Q: The target is a BTB domain-containing protein from Serendipita: MSVDEYTIIADQDRFVITKDQLLSDPGNYFATYFLGDFEEAKSGAKELILHKEPLIIRLIQAHLRGYDVIPIPDSIVPSYMTKDGATQNLLKDAQYFGLTMLEDKIIAHLESQEVDPLPKATRSYKLAVSWE

The starting nanobody, numbered sequentially along its chain, is: QVQLQESGGGLVQAGGSLRLSCAASGRTLSINTMGWFRQAPGKEREFVATVLWIFGRIVYADFVKGRFTLSRDNAKNMVYLQMNSLKPEDTAVYYCGALRGFVGDPGPEDVDYWGQGTQVTVSS

Predicted complex (target, then binder):
């Protein structure tokens, strides 16, 4: 047995992640849960049951395995969800799970879609904030 | 996008106690580690205590040795540092810090958001 493996369970779907994959986005929830100095890690927990959409966990798994998951391919978005909605849901869960590398990639993607002829610092700030 | 405001600093005699408070406001959804650092004159800023928010796990620097207790109020997005048995070497500016990741004993370079700091002075 040369590789420690950990499993996230969402609904009936199982998502296997290795120790090295867990550590690829440092400071994330799953690395802390499985590998940290918590009671679950001390007891040798190998599984974590989550009440999250399996698509979101699939995308997180792919991210931890080193794949680019942004933009989300249309073909994997369920019919009850839009691509934009899936992207926003992934952002919220990246923040919740402390996946800061994934969070940064999503934010960069969202900012690249903006069409803005002025710098954000000068755009409507005089109307919205007191610091100008 | 996150603002941190410290309070509770001051002057205290050795052996005394102080309670520091830090309130987070703004886009606090992304804060997963929050806690306290300190910087004594002529020294680098150092980790004191943090909480890994949704785990509720609290980590202390070794020098704390049970003298400080970190607690939190989830509803108010606040953390508190109860400092007991204070020593002159605890004299420092104490900073609230917050991180987007879960890091138990973060260095200053890991911190995403800083407060302005509150002075703690322990006289002999």
């Amino acid at each position: 047995m040369s590789v420690d493996e950990y499993t996230i369970i969402a609904d009936q779907d199982r998502f296997v992640i290795t120790k090295d994959q867990l550590l690829s986005d440092p400071g994330n929830y799953f690395a802390t849960y499985f590998l940290g100095d918590f009671e679950e890690a001390k007891s040798g927990a190998k599984e974590l049951i989550l009440h999250k959409e399996p698509l979101i966990i699939r995308l997180i798994q792919a991210h931890l395995r080193g794949y680019d998951v942004i933009p989300i391919p249309d073909s994997i978005v369920p019919s009850y969800m839009t691509k934009d909605g899936a992207t926003q849901n992934l952002l919220k869960d990246a923040q919740y799970f402390g996946l800061t590398m994934l969070e940064d990639k999503i934010i960069a993607h969202l900012e690249s879609q903006e069409v803005d002829p002025l710098p954000k610092a000068t755009r409507s700030y005089k109307l919205a904030v007191s610091w100008e | 996008q996150v603002q941190l405001q410290e309070s509770g600093g001051g002057l205290v005699q050795a052996g005394g106690s102080l309670r520091l408070s830090c309130a987070a406001s703004g886009r606090t959804l992304s804060i997963n580690t929050m806690g306290w650092f300190r910087q004594a004159p002529g020294k680098e800023r150092e980790f004191v205590a943090t909480v890994l928010w949704i785990f509720g796990r609290i980590v202390y620097a070794d020098f704390v040795k049970g003298r400080f207790t970190l607690s939190r109020d989830n509803a108010k997005n606040m953390v508190y540092l109860q400092m007991n048995s204070l020593k002159p070497e605890d004299t420092a500016v104490y900073y609230c810090g917050a991180l987007r990741g879960f890091v138990g004993d973060p260095g200053p370079e890991d911190v995403d958001y800083w407060g302005q700091g509150t002075q703690v002075t322990v006289s002999s």

A: All structures and effects here are computed predictions, and none has been confirmed by experiment.

Q: The binder's F55, in CDR2, rests against target Y29, T32, Y33 and F38. Its F102, in CDR3, touches target G27, N28, Y29, F97 and G98, with a backbone-to-backbone hydrogen bond to G27. Does F55L/F102Y impair binding?

A: Yes, predicted binding is impaired, and the mutant has no reliable placement on the target. Leucine may fill the aromatic patch less well, but the two substitutions cannot be judged separately here. The starting design remains the template.

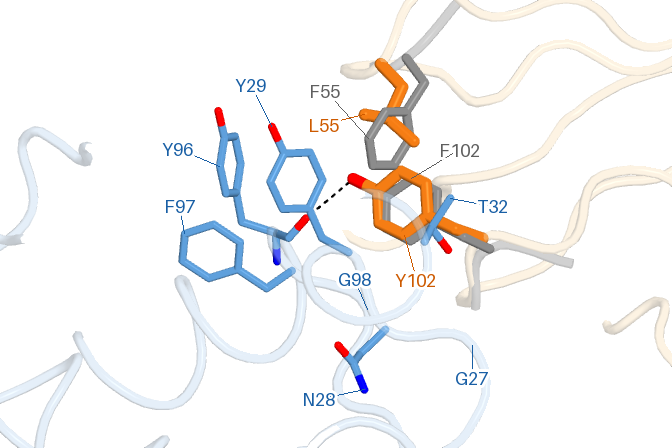
F55L/F102Y near target Y29, T32 and F97, with old side chains gray, new ones orange and target residues blue. The close-ups each come from a single predicted structure, whose polar contacts are dashed; the text counts only contacts that most of the models share.

Q: In CDR1, the binder's N32 hydrogen-bonds to the backbone of target Q95. Is binding better after N32S, or not?

A: Not. It's predicted to be far worse, with no dependable bound structure. Serine is polar too, but probably too short to reach that backbone. Asparagine stays.

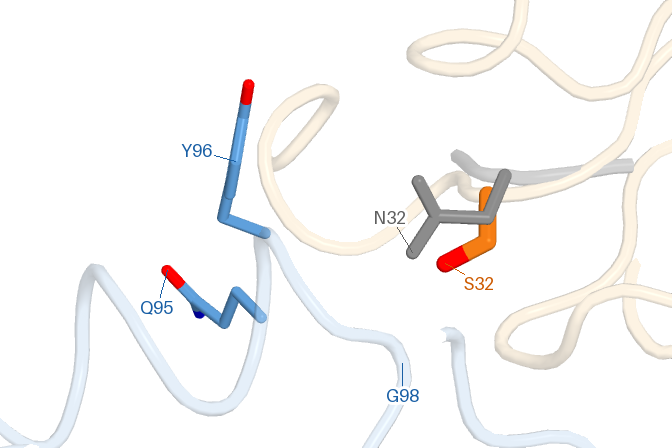
N32S beside target Q95, Y96 and G98.

Q: Should F55Y, at the binder's contact with target Y29, T32, Y33 and F38, go into the affinity-maturation round?

A: No; it seems to undermine predicted binding severely, and the fit becomes uncertain. Tyrosine adds only a hydroxyl, which suggests that this largely nonpolar site lacks either room or a hydrogen-bond partner for it.

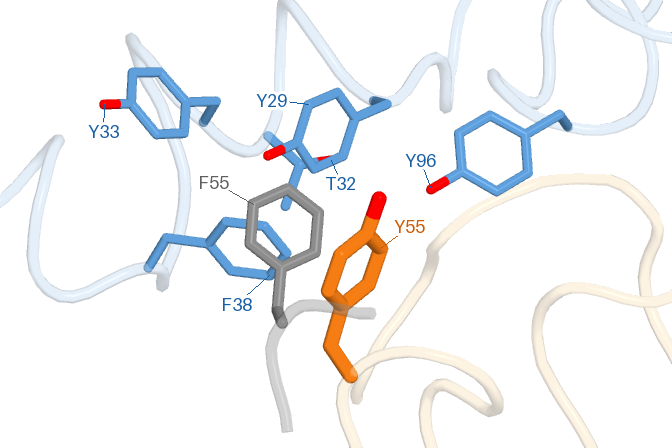
F55Y among target Y29, T32, Y33 and F38.

Q: The binder's R57, in CDR2, forms a salt bridge with target D37 and leans on F38. Its F102 lies by target G27–Y29, F97 and G98, while its D105, in CDR3, has no lasting contact. Would R57K/F102Y/D105R bind weaker than the template, or stronger?

A: Stronger, most likely, by the prediction, so this becomes the template. Y102 keeps the bond to target G27, trades N28 for T32, and adds hydrogen bonds from its own backbone to T32 and to the backbone of Y96. K57 keeps target F38 but loses D37, R105 makes no lasting contact, and the binder's F55 leaves F38. The extra hydrogen bonds could explain the gain, though all three substitutions arrive together.

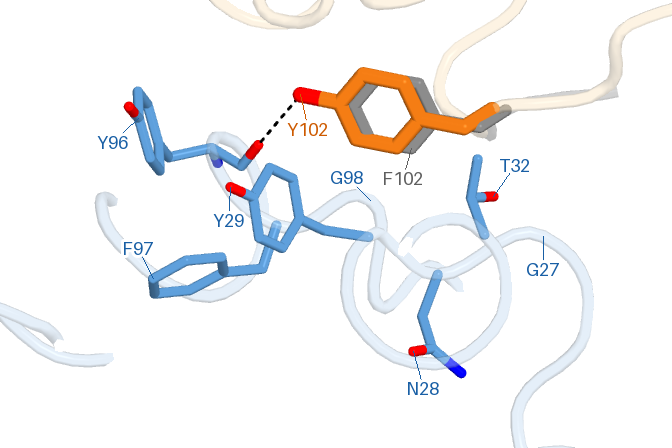
F102Y with target G27, T32, Y96 and F97.

Q: The binder's R100, in CDR3, lies against target T100 and forms salt bridges with E103 and D104. Does R100A impair binding?

A: Yes, predicted binding is badly impaired, and no convincing complex emerges. Alanine has neither the reach nor the charge to engage the two acids, so those salt bridges probably anchor the loop.

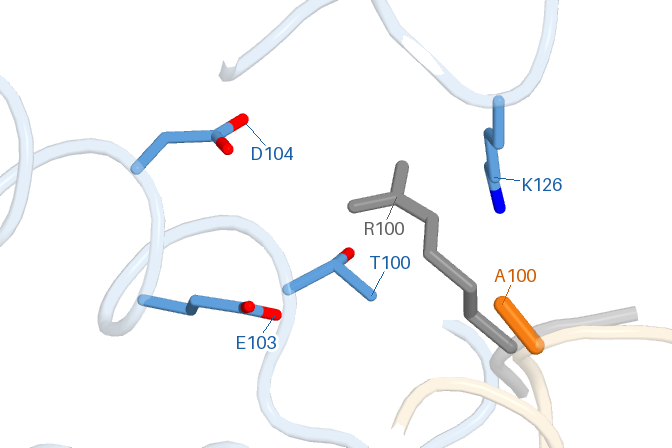
R100A facing target T100, E103 and D104.

Q: Neither W53 nor G56, both in the binder's CDR2, consistently touches the target. Is binding better after W53F/G56D, or not?

A: Better, yes, in the prediction, and both enter the template. Neither new residue settles against the target, but the binder's neighboring F55 regains target F38. A change in the loop's shape might be responsible; direct contacts at the substituted positions don't explain it.

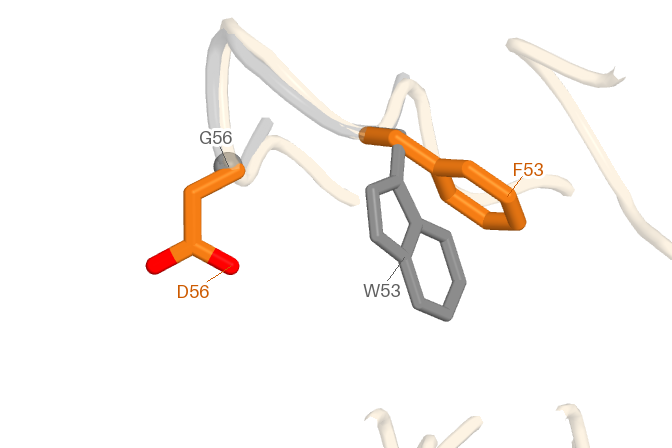
W53F/G56D, with no target residue near enough to be drawn.

Q: The binder's S30, in CDR1, touches target Q95, and its I54, in CDR2, touches Y29 and Y96. Its R100 rests on target T100 and E103 and pairs with E103 and D104. Should S30H/I54W/R100N go into the maturation round?

A: No; it seems to weaken predicted binding greatly. H30 hydrogen-bonds to target Q95 and E103, and W54 spreads over N28, Y29, T32 and Y96–G98, bonding to the Y96 backbone. But N100 makes no lasting contact, and the binder loses three links elsewhere: its N32 to target Q95, its V59 to F38, and its Y102 backbone bond to G27. The new contacts apparently cannot repay the missing salt bridges, and the bulky tryptophan may also displace its neighbors.

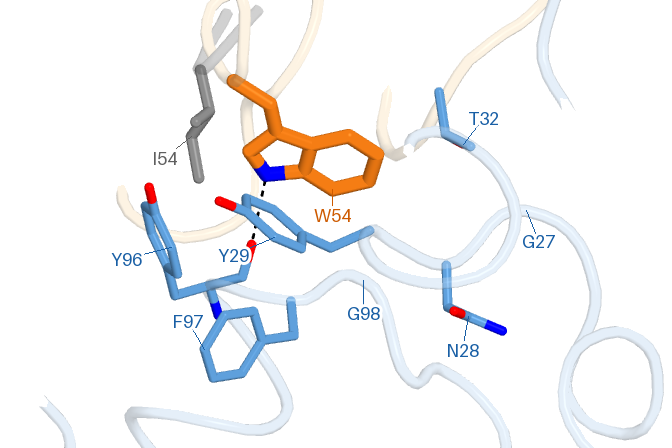
I54W among target N28, Y29, T32 and Y96.

Q: On this newer template, with the binder's R100 still paired to target E103 and D104, would R100A bind weaker or stronger?

A: Much weaker, most likely, and again the modelled placement is unreliable. The improved CDR2 does not appear to make the arginine dispensable.

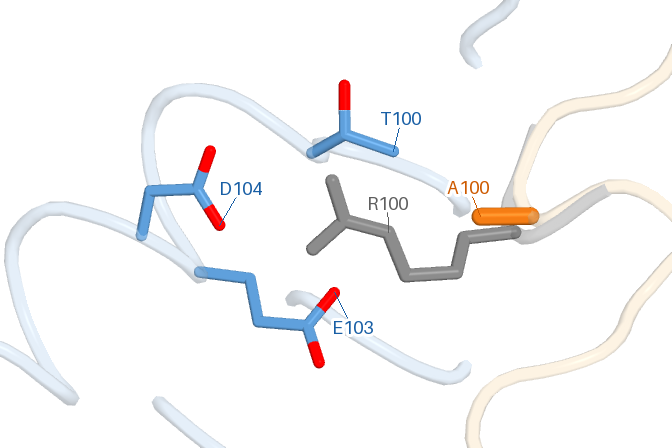
R100A opposite target T100, E103 and D104.

Q: The binder's L52, in CDR2, sits against target F38, and its R100 bridges to target E103 and D104. Does L52Y/R100K impair binding?

A: Yes, predicted binding falls sharply. Y52 still meets target F38, but K100 touches only T100 and loses both salt bridges, although the binder's R105 gains one with D37. Positive charge alone may not suffice: arginine's longer reach and broad guanidinium group are better suited to spanning two acids. The tyrosine could share the blame.

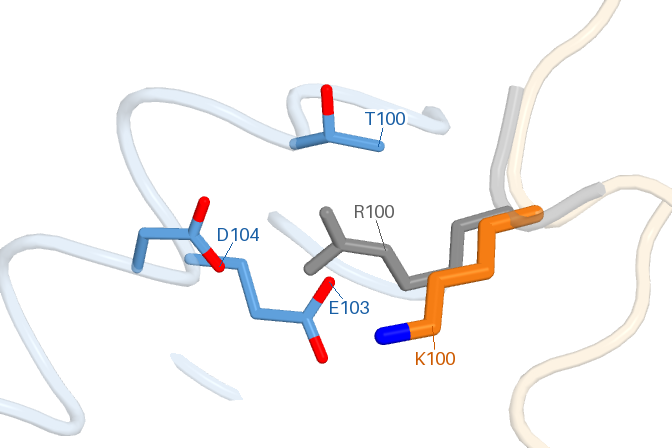
R100K near target T100, E103 and D104.

Q: The binder's K57 touches target F38. Its Y102 lies against target Y29, T32, F97 and G98 and hydrogen-bonds with G27, T32 and Y96. Is binding better after K57L/Y102M, or not?

A: Not. It's expected to be far worse. L57 touches target F38, E40 and A41, but brings no charge to complement E40. M102 keeps the bonds to G27 and T32 while losing the Y96 bond and its packing against T32 and G98. The binder's F55 also slips off F38. Losing either the tyrosine or the charge could account for the drop.

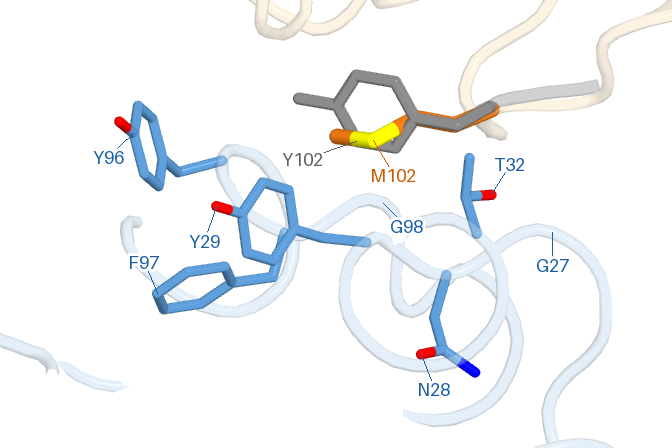
Y102M with target G27, Y29, Y96 and F97.

Q: In the template, the binder's F55 touches target Y29, T32, Y33 and F38. Should F55M go into the maturation round?

A: Yes; it seems to boost predicted binding, and it joins the template. M55 keeps target Y29, T32 and Y33 and gives up F38, so the gain does not come from touching more residues. A flexible, unbranched nonpolar chain may simply fit more comfortably than a rigid ring or branched leucine.

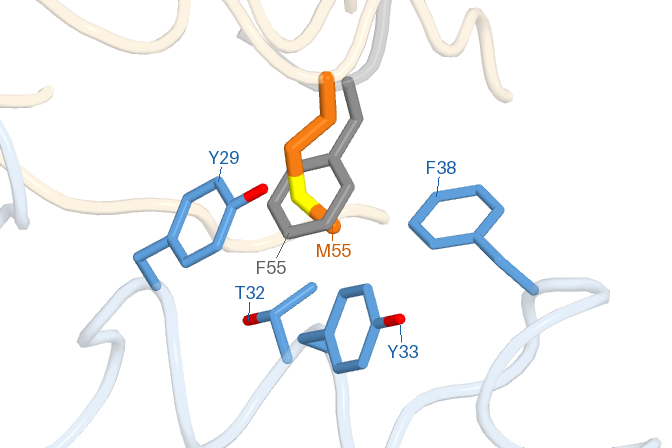
F55M among target Y29, T32, Y33 and F38.

Q: The binder's Y102 still packs against target Y29, T32, F97 and G98 and bonds with G27, T32 and Y96. Would Y102Q bind weaker than the template, or stronger?

A: Weaker, most likely, according to the model. Q102 keeps target Y29 and the bonds to G27 and T32, but loses F97, G98 and the Y96 bond, while the binder's M55 picks up F38. As the only substitution, it suggests that tyrosine's ring and hydroxyl add something the backbone bonds cannot supply.

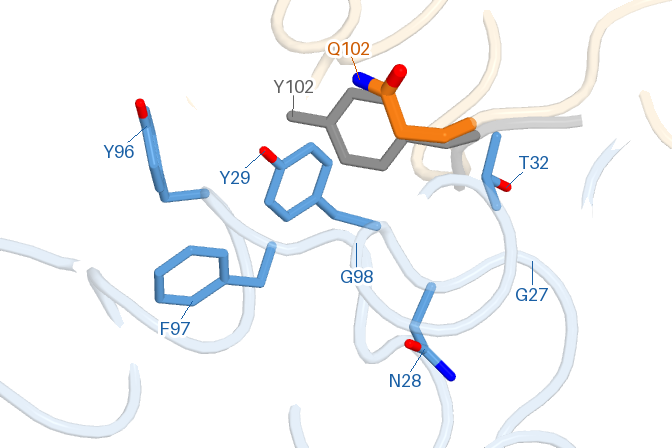
Y102Q beside target T32, Y96, F97 and G98.

Q: The binder's G101, in CDR3, only grazes target G27, G98 and T100, next to where Y102 nestles between target Y29 and F97. Does G101Y/Y102T impair binding?

A: Yes, predicted binding is heavily impaired, and the binder shifts on the target. Y101 touches target T100. T102 keeps Y29 and T32 but loses F97, G98 and the bonds to G27 and Y96. The binder's I54 gains F97 and its M55 gains F38. Replacing glycine may distort the loop, while threonine is probably too small to stand in for tyrosine.

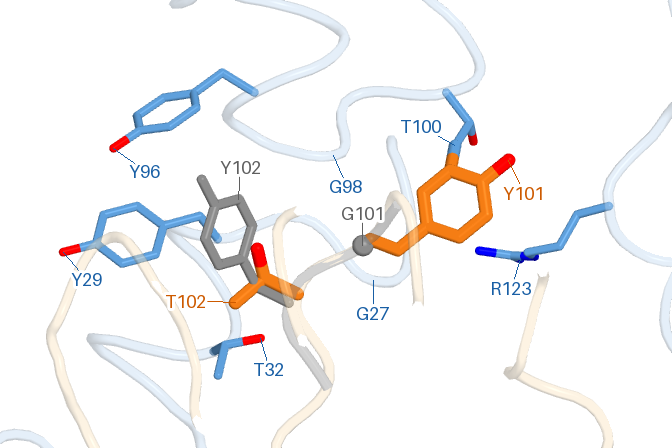
G101Y/Y102T near target G27, Y29 and T100, with the old binder laid onto the new pose.

Q: The binder's R100 pairs with target E103 and D104, and its G101 brushes G27, G98 and T100. Is binding better after R100V/G101L, or not?

A: Not. The prediction is far worse and yields no trustworthy arrangement. Valine cannot form the salt bridges, and leucine may crowd the space that glycine leaves open, though neither effect is isolated.

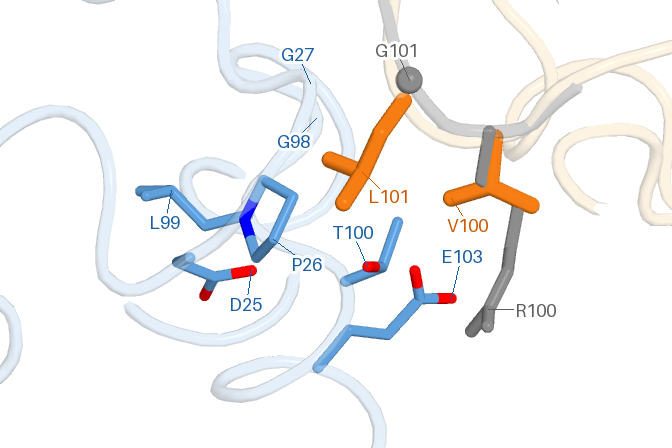
R100V/G101L near target G27, T100 and E103, with the mutant laid onto the earlier design's pose.

Q: The binder's N32 bonds to the target's Q95 backbone, its I54 touches Y29 and Y96, and its Y102 contacts Y29, T32, F97 and G98. Should N32W/I54M/Y102W go into the maturation round?

A: No; it seems to cut predicted binding steeply. W32 bonds to the backbones of target Q95 and Y96 and rests on Y96, but M54 loses Y29. W102 keeps the hydrogen bonds yet packs only against N28 and Y29. The binder's M55 loses target Y33, while its R105 pairs with D37. Two tryptophans may be too bulky to preserve the close packing.

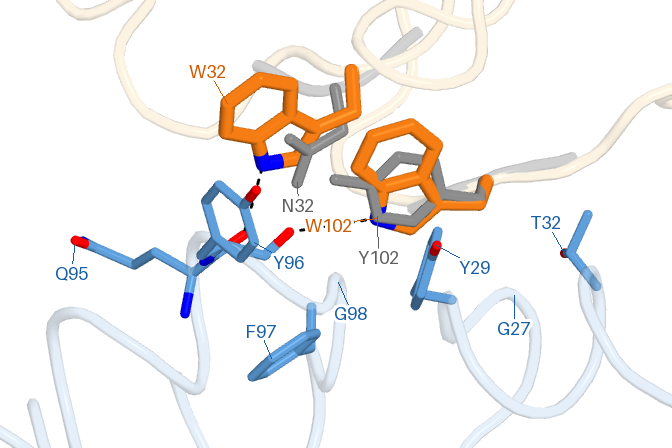
N32W/Y102W around target Y29, Q95, Y96 and F97.

Q: The binder's I54 meets target Y29 and Y96, its R100 pairs with E103 and D104, and its Y102 lies against Y29, T32, F97 and G98. Would I54T/R100Y/Y102H bind weaker than the template, or stronger?

A: Far weaker, most likely, with no credible complex predicted. The mutant removes the positive charge and puts smaller, more polar side chains at two packing positions, so any of the three could contribute.

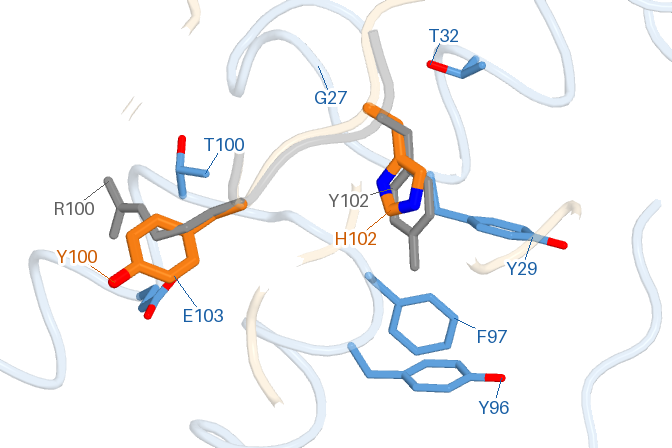
R100Y/Y102H near target Y29, F97 and E103, with the mutant laid onto the earlier design's pose.

Q: Which design is best overall?

A: The one carrying W53F/F55M/G56D/R57K/F102Y/D105R, which has a confidently modelled interface and is predicted to bind far better than the start: QVQLQESGGGLVQAGGSLRLSCAASGRTLSINTMGWFRQAPGKEREFVATVLFIMDKIVYADFVKGRFTLSRDNAKNMVYLQMNSLKPEDTAVYYCGALRGYVGRPGPEDVDYWGQGTQVTVSS

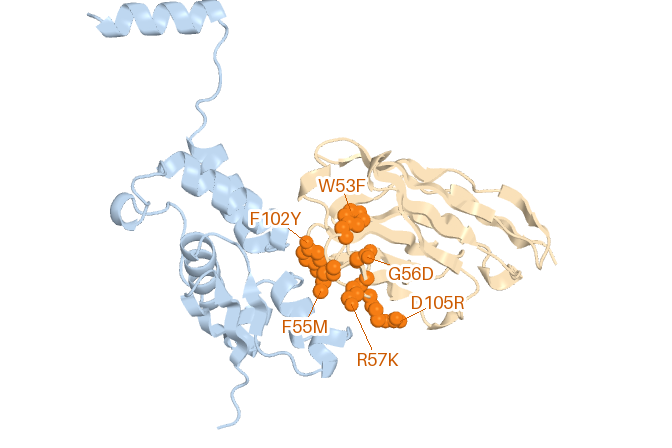
The whole final complex, with the target pale blue, the binder pale orange and side chains that differ from the start as orange spheres.

Q: What does this target want from a binder?

A: The predictions favor arginine at binder position 100, facing target E103 and D104; every mutant replacing it fares far worse. They favor tyrosine at 102, packing against target Y29, T32, F97 and G98 and hydrogen-bonding with G27, T32 and Y96, with glycine kept before it. Asparagine at binder position 32 holds the target's Q95 backbone, with S30 alongside.

In CDR2, they favor moderately sized nonpolar side chains: I54 against target Y29 and Y96, M55 against Y29, T32 and Y33, and L52 and V59 against F38. The binder's K57 also touches F38 and, in the final model, forms salt bridges with target E39 and E40. The binder's F53, D56 and R105 come along without lasting contacts or individual evidence of benefit.

The predictions argue against serine at binder position 32, tyrosine at 55, glutamine at 102 and, less certainly, added bulk at 32, 54 or 101. New contacts at the expense of the existing salt bridges and hydrogen bonds appear to be a poor trade.